# Designing a minibinder for the DUF192 domain-containing protein of Anaerosolibacter

Target sequence: MLKNITTGEMLVHKLEHADTPAKAVQGLLGRSRIEDNYAMIIYHCQSIHTWYMKFSIDVIFLDPYKRVLCIVKNMAPWRYIGYIKGSEYAIESKVNSFSSRIAIGDQLAW

Starting binder sequence: MEEEPDEDTLREAGEQAMALAAYLRFKADRDPDWNLEAIRLELAIIRKIYKDHKEHPVFRRKAKKAIREIERIIRRKERRRRR

Predicted starting complex, target first:
């Protein structure tokens, strides 16, 4: 369960953890869609590419303390973003799932 | 069934491949024990793009250069891990 501690809001219930190098590189590759109530957390991540992806996503970068550093909305397939200085996590979600309910500096928890 | 990238997208992908190579070098330098598996998996993705789209000259040149950079990173880390 992903929460915004700063606002007290629950963001999504379904979390997948990409906590190995293989899972982190795979990401959401190979999928044709994801649910609104879903996010993938990619650990130890400062850069994201969407090569071969089939749909757009929102990407949120977090520091080691799980504070929001950067919010990338509507990242299309065949794009790259990096390097996000200080990032330790990246969260990928469906476009407009919860990006409007967070702000830079907000504290998240899972 | 899924759309293929157009020429402008491939040109940008070539630049993006160079950026990813620089990022991997930066990570490898800061963390000598960083897992080579992640680097190899990223290389495999770039090699697939290269194989699929090497008929595009600008992309081909940039992608090949990125591949060489990542291969050098891997060779350097493998030497440091030898007994």
């Amino acid at each position: 369960m992903l929460k915004n501690i700063t606002t007290g809001e629950m963001l999504v219930h379904k979390l997948e953890h990409a906590d190995t190098p293989a899972k982190a590189v795979q990401g959401l590759l190979g999928r044709s869609r994801i649910e609104d109530n879903y996010a993938m957390i990619i650990y130890h991540c400062q850069s994201i590419h969407t090569w071969y992806m089939k749909f757009s996503i929102d990407v949120i970068f977090l520091d080691p303390y799980k504070r929001v550093l950067c919010i990338v909305k509507n990242m299309a397939p065949w794009r790259y973003i990096g390097y996000i200085k200080g990032s330790e996590y990246a969260i990928e979600s469906k476009v407009n799932s919860f990006s409007s309910r967070i702000a830079i500096g907000d504290q998240l928890a899972w | 069934m899924e759309e293929e990238p157009d020429e402008d997208t491939l040109r940008e992908a070539g630049e993006q491949a160079m950026a990813l190579a620089a990022y991997l070098r930066f990570k490898a330098d800061r963390d000598p024990d960083w897992n080579l598996e992640a680097i190899r998996l990223e290389l495999a993705i770039i090699r697939k793009i290269y194989k699929d789209h090497k008929e595009h000259p600008v992309f081909r040149r940039k992608a090949k250069k990125a591949i060489r950079e990542i291969e050098r990173i891997i060779r350097r880390k493998e030497r440091r891990r030898r007994r």

All structures and outcomes here are computed predictions, not laboratory measurements.

## E42Q

Q: How does E42Q compare with the starting design in predicted affinity?

A: It matches it closely and is not adopted. In the binder's second helix, glutamine packs against target V25 and hydrogen-bonds to target H49, just as glutamate does. Reach and hydrogen bonding seem to matter more here than charge.

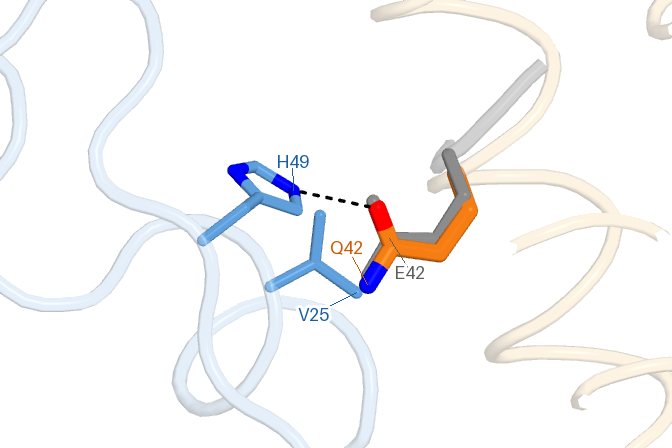
E42Q beside target V25 and H49, with the old side chain gray, the new one orange and target residues blue. Throughout, dashed lines are the polar contacts of just the one model drawn; the text follows the consensus of the predictions, so the two can differ.

## K77L

Q: Is K77L predicted to be beneficial, detrimental or neutral?

A: Beneficial, and the change is carried forward. Neither lysine nor leucine at this third-helix position keeps steady contact with the target, so the contacts do not explain the gain. Leucine might stabilize the binder's own helix.

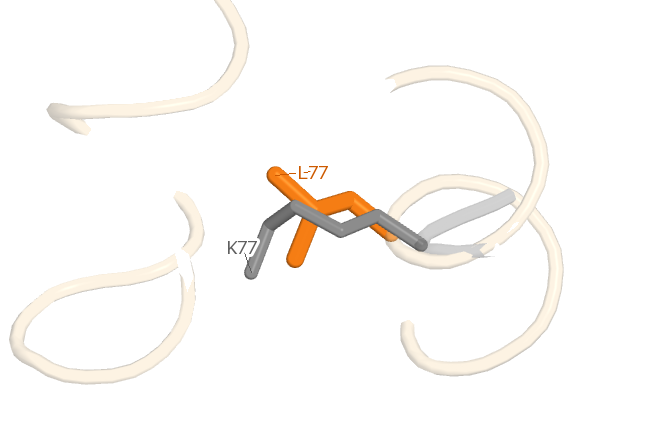
K77L, with no target residue near enough to draw.

## P5A

Q: Is P5A predicted to strengthen or weaken binding?

A: To weaken it, so proline stays. Both residues rest against target W78 from the binder's opening loop, but proline's rigid ring may hold that loop in place better. A salt bridge between binder R30 and target E88 also disappears.

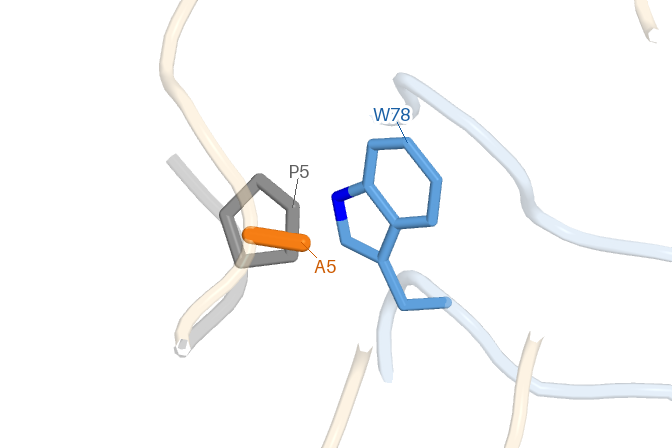
P5A beside target W78.

## K48R

Q: Does K48R help or hurt predicted binding?

A: Neither, and lysine stays. Both long, positive side chains pack against target Y52 from the second helix, so arginine appears to add nothing.

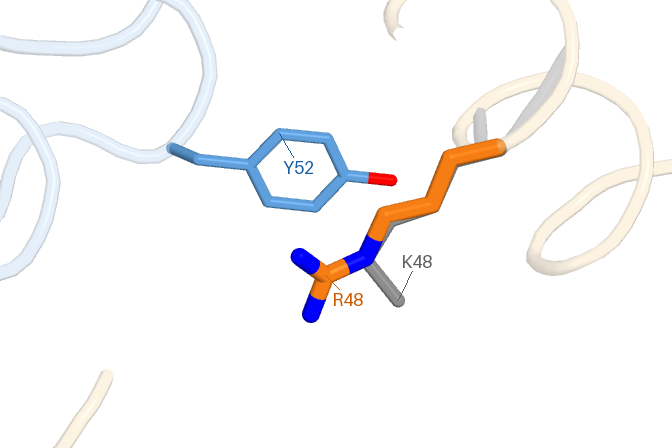
K48R beside target Y52.

## L20I/A38D/I46R/I49M

Q: Would you keep or drop L20I/A38D/I46R/I49M?

A: Drop it; predicted binding suffers badly, and the variant cannot be placed reliably on the target. Beforehand, binder L20, I46 and I49 all pack against target W51, while binder A38 grazes target P21 and V25. Bringing charges to these nonpolar contacts could be costly, but no single change can be blamed.

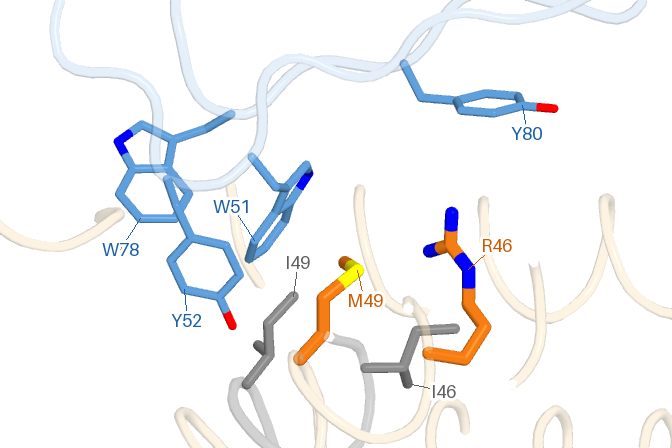
I49M and I46R with target W51, Y52, W78 and Y80.

## A17L/A19L/Y23I/E42D

Q: How does A17L/A19L/Y23I/E42D compare with the best design so far?

A: Its predicted affinity falls far short, and it is discarded. In the first helix, isoleucine still meets target Y83 but, lacking the hydroxyl of binder Y23, forfeits the hydrogen bonds to target Q46. Binder L19 leaves target Y80 and only brushes G82, and binder L17 loses alanine's light touch on target W51.

Binder D42 loses the bond to target H49, and binder Q16, K27 and R30 also shed contacts. The damage is too widespread to assign to one change.

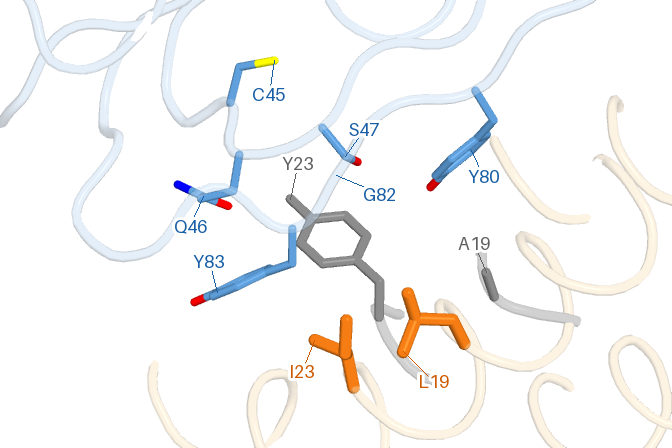
Y23I and A19L with target C45, Q46, S47, Y80, G82 and Y83.

## Q16W

Q: Which label fits the prediction for Q16W: beneficial, detrimental or neutral?

A: Detrimental, so glutamine stays. From the first helix, it hydrogen-bonds to target W51 and packs against W51, R79 and Y80. Tryptophan lies against target H49 and Y80 instead, and its larger surface apparently cannot replace that well-placed amide.

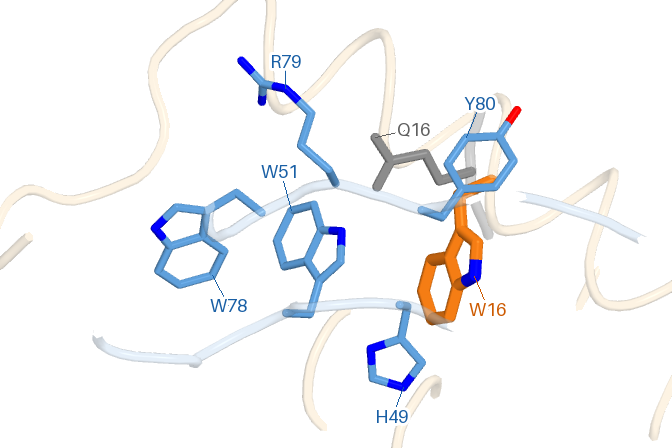
Q16W among target H49, W51, W78, R79 and Y80.

## F26I

Q: Should F26I strengthen or weaken modelled binding?

A: Neither; it stays about the same, and phenylalanine is retained. Its first-helix ring packs against target Y83, which isoleucine only skims. This aromatic pairing seems to contribute little.

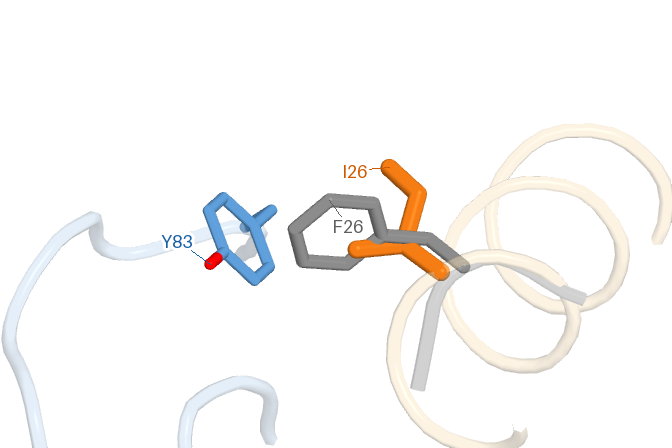
F26I beside target Y83.

## R30Y

Q: Is R30Y expected to help or hurt binding?

A: Neither, and it is set aside. Tyrosine removes the first helix's salt bridge to target E88 and finds no lasting partner. The bridge therefore looks dispensable, and its loss is unlikely to explain the earlier setbacks.

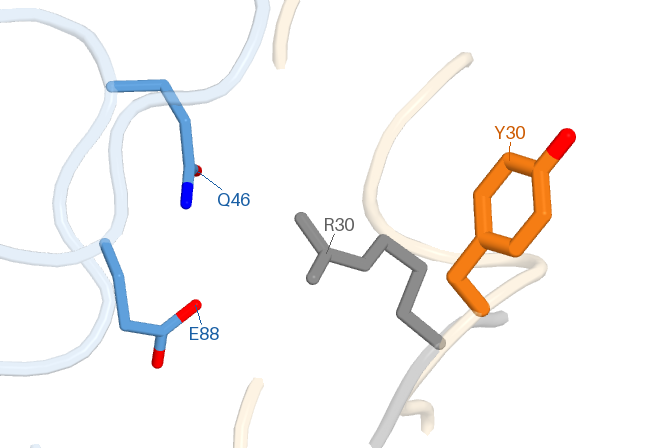
R30Y near target Q46 and E88.

## E42D

Q: Would you keep or drop E42D on its own?

A: Drop it; predicted binding suffers. Aspartate still hydrogen-bonds to target H49 but, being one carbon shorter, no longer packs against V25. Binder Y23 also loses its bond to the backbone of target Q46, while binder E12 gains a salt bridge with target R79. Since the longer glutamine is tolerated, length seems to be what position 42 needs.

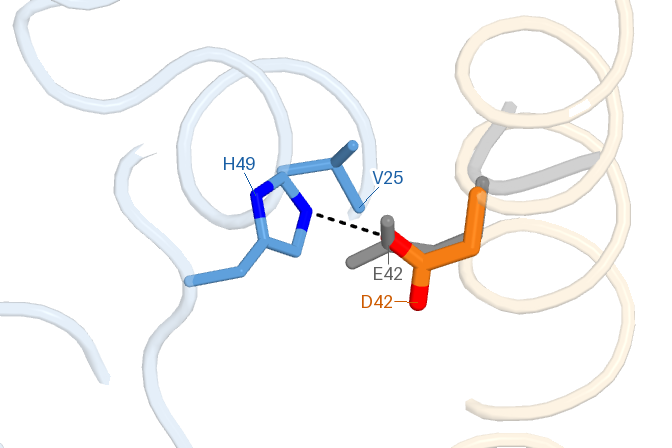
E42D beside target V25 and H49.

## L20I/K27Q/W34E/I46M

Q: How does the predicted affinity of L20I/K27Q/W34E/I46M compare with the best design so far?

A: It falls short, and the variant is discarded. Binder W34, in the second helix, covers target D19, T20, P21, A24 and H44, whereas glutamate just grazes P21. Binder Q27 gives up lysine's hydrogen bonds to target Q46 and the H44 backbone, and the R30 salt bridge goes too.

Binder I20 and M46 both still meet target W51. That casts suspicion on W34E and K27Q, though neither is tested alone.

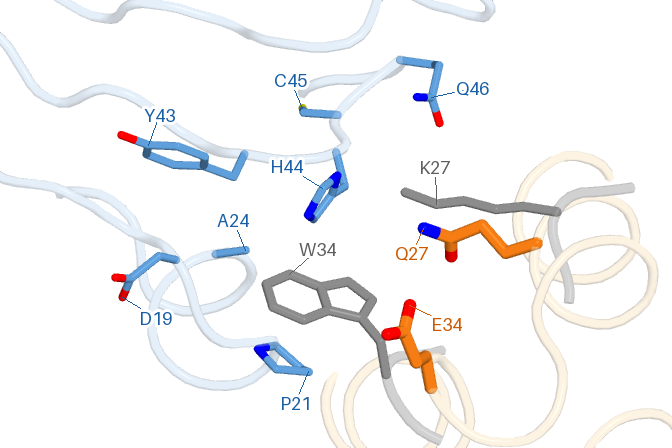
W34E and K27Q with target D19, P21, A24, Y43, H44, C45 and Q46.

## D52A

Q: Is D52A beneficial, detrimental or neutral for predicted binding?

A: Neutral, and aspartate stays. Alanine removes this second-helix residue's hydrogen bond to target Y52, and the backbone bond from binder I49 to that tyrosine also vanishes. Such bonds may be worth little because water can replace them.

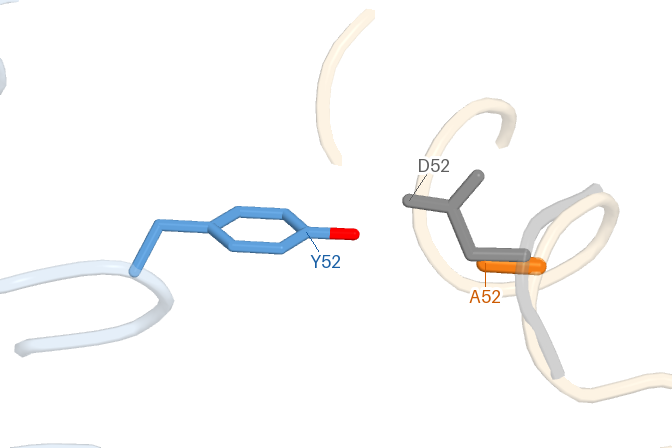
D52A beside target Y52.

## A13V

Q: Is A13V predicted to strengthen or weaken binding?

A: To strengthen it, so it joins K77L in the best design so far. Alanine at this first-helix position makes no persistent contact, whereas valine reaches target W51. Its extra methyl groups probably bury more of that aromatic surface.

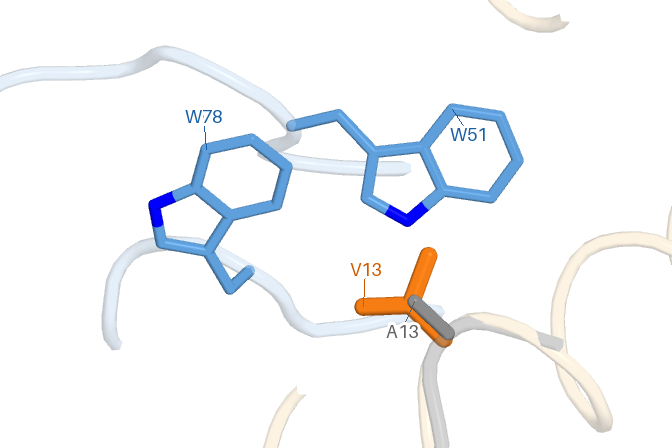
A13V near target W51 and W78.

## P5D/A19L/A38E/I49L

Q: Does P5D/A19L/A38E/I49L help or hurt modelled binding?

A: It hurts greatly and is discarded, with no trustworthy bound arrangement to inspect. Acids replace binder P5, which lies on target W78, and binder A38, near target P21 and V25. Leucines replace binder A19, against target Y80, and binder I49, against target W51, Y52 and W78. Charge beside nonpolar surfaces and crowding are both plausible causes, but cannot be separated.

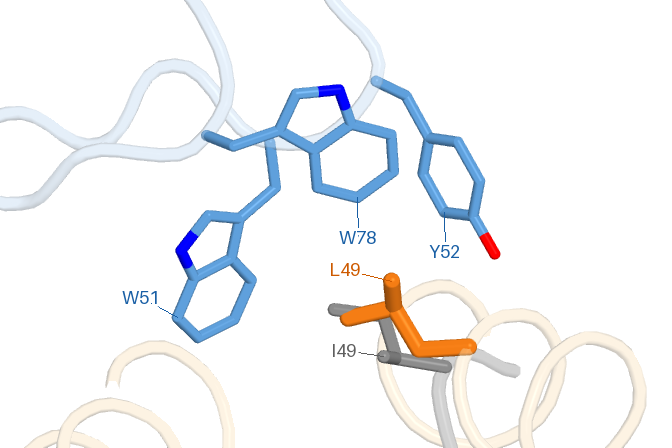
I49L with target W51, Y52 and W78.

## A17F/L20F/R30K/I49A

Q: Would you keep or drop A17F/L20F/R30K/I49A?

A: Keep it; predicted binding improves, and all four changes are carried forward. Binder F17 packs against target W51, which alanine only brushed, and binder F20 adds target H49 to leucine's contacts with W51 and Y80. Binder A49 withdraws from target W51 and W78 but holds Y52, to which binder K48 gains a backbone hydrogen bond.

Binder K30 drops the salt bridge, and binder Y23 and K27 lose their bonds to the target's backbone. The new rings may outweigh these losses, perhaps using room freed by I49A, but the gain belongs to the combination.

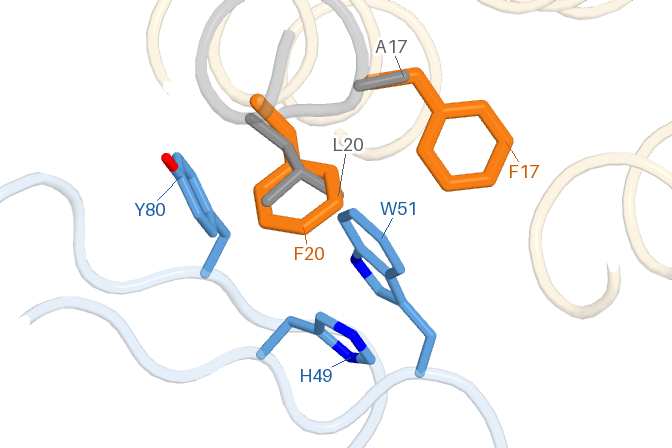
L20F and A17F with target H49, W51 and Y80.

## E42P

Q: How does E42P compare with the best design so far?

A: Its predicted affinity is far lower, so glutamate stays. Proline touches target V25 but cannot hydrogen-bond to H49. Binder F20 also loses target H49, and binder W34 loses target D19 and T20. Proline lacks the backbone NH a helix relies on, so a distorted second helix could explain these wider losses.

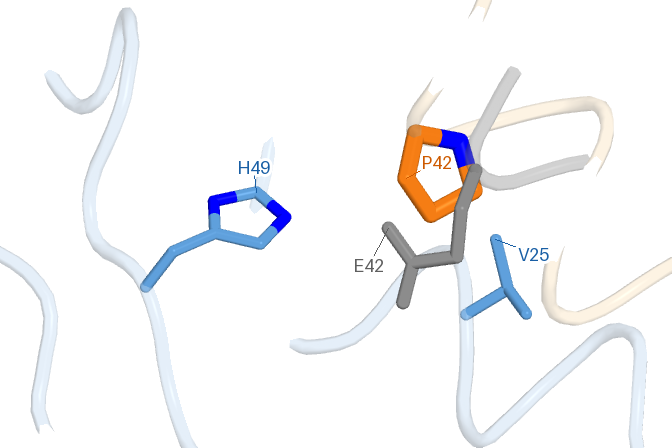
E42P beside target V25 and H49.

## A38V

Q: Is the predicted effect of A38V beneficial, detrimental or neutral?

A: Neutral, and alanine stays. Valine turns the second helix's glancing contact with target P21 and V25 into fuller packing, and binder L41 also reaches P21. The contacts do not explain why this brings no gain.

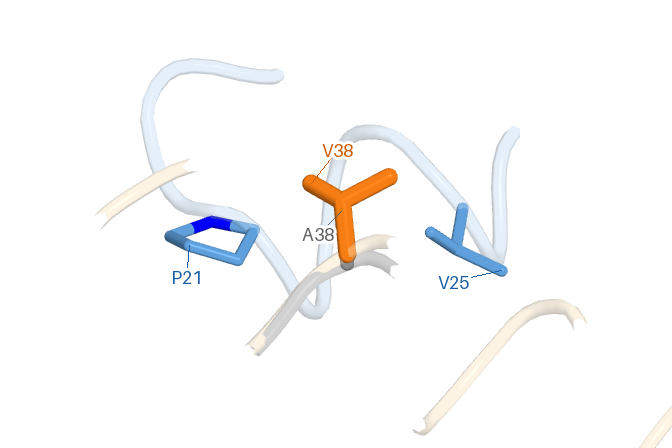
A38V beside target P21 and V25.

## The final design

The best design overall carries A13V/A17F/L20F/R30K/I49A/K77L. It is predicted to bind far better than the starting design, with a confidently modelled interface in which binder V13 now rests on target W78.

Final binder sequence: MEEEPDEDTLREVGEQFMAFAAYLRFKADKDPDWNLEAIRLELAIIRKAYKDHKEHPVFRRKAKKAIREIERIIRRLERRRRR

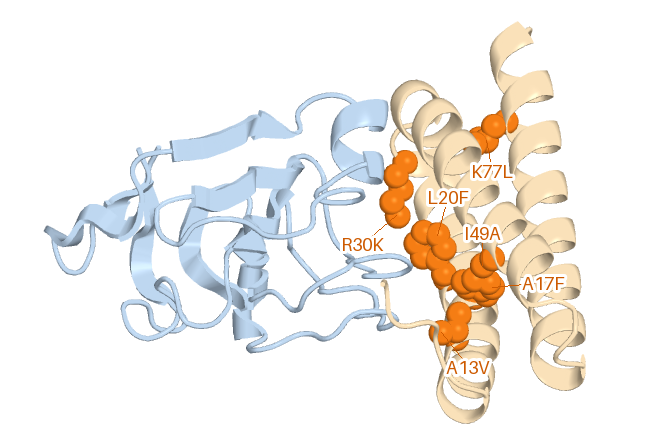
The final complex, with the target pale blue, the binder pale orange and side chains that differ from the start as orange spheres.

## What this target wants from a binder

The predictions favor nonpolar cover for the target's aromatic patch of W51, W78 and Y80. Binder P5, V13, F17, A19, F20 and I46 supply it. Proline at 5 and valine at 13 each beat alanine, while the phenylalanines at 17 and 20 are supported only together with R30K and I49A. Leucine at 77 is favored too, despite lying away from the interface.

Among polar contacts, the predictions favor glutamine at binder position 16 for target W51, and glutamate or glutamine at 42 to span target V25 and H49. Binder Y23 and K27, bonded to target Q46, and binder W34, over the patch around target P21, look worth preserving, though they are only changed in combinations. Binder positions 26, 30, 48 and 52 tolerate the single changes tried, as does 38 with valine.

The predictions argue against tryptophan at binder position 16 and aspartate or proline at 42. More tentatively, they disfavor leucine at 19 and new charges at 5, 34, 38 or 46, which appear only in combinations that fare worse.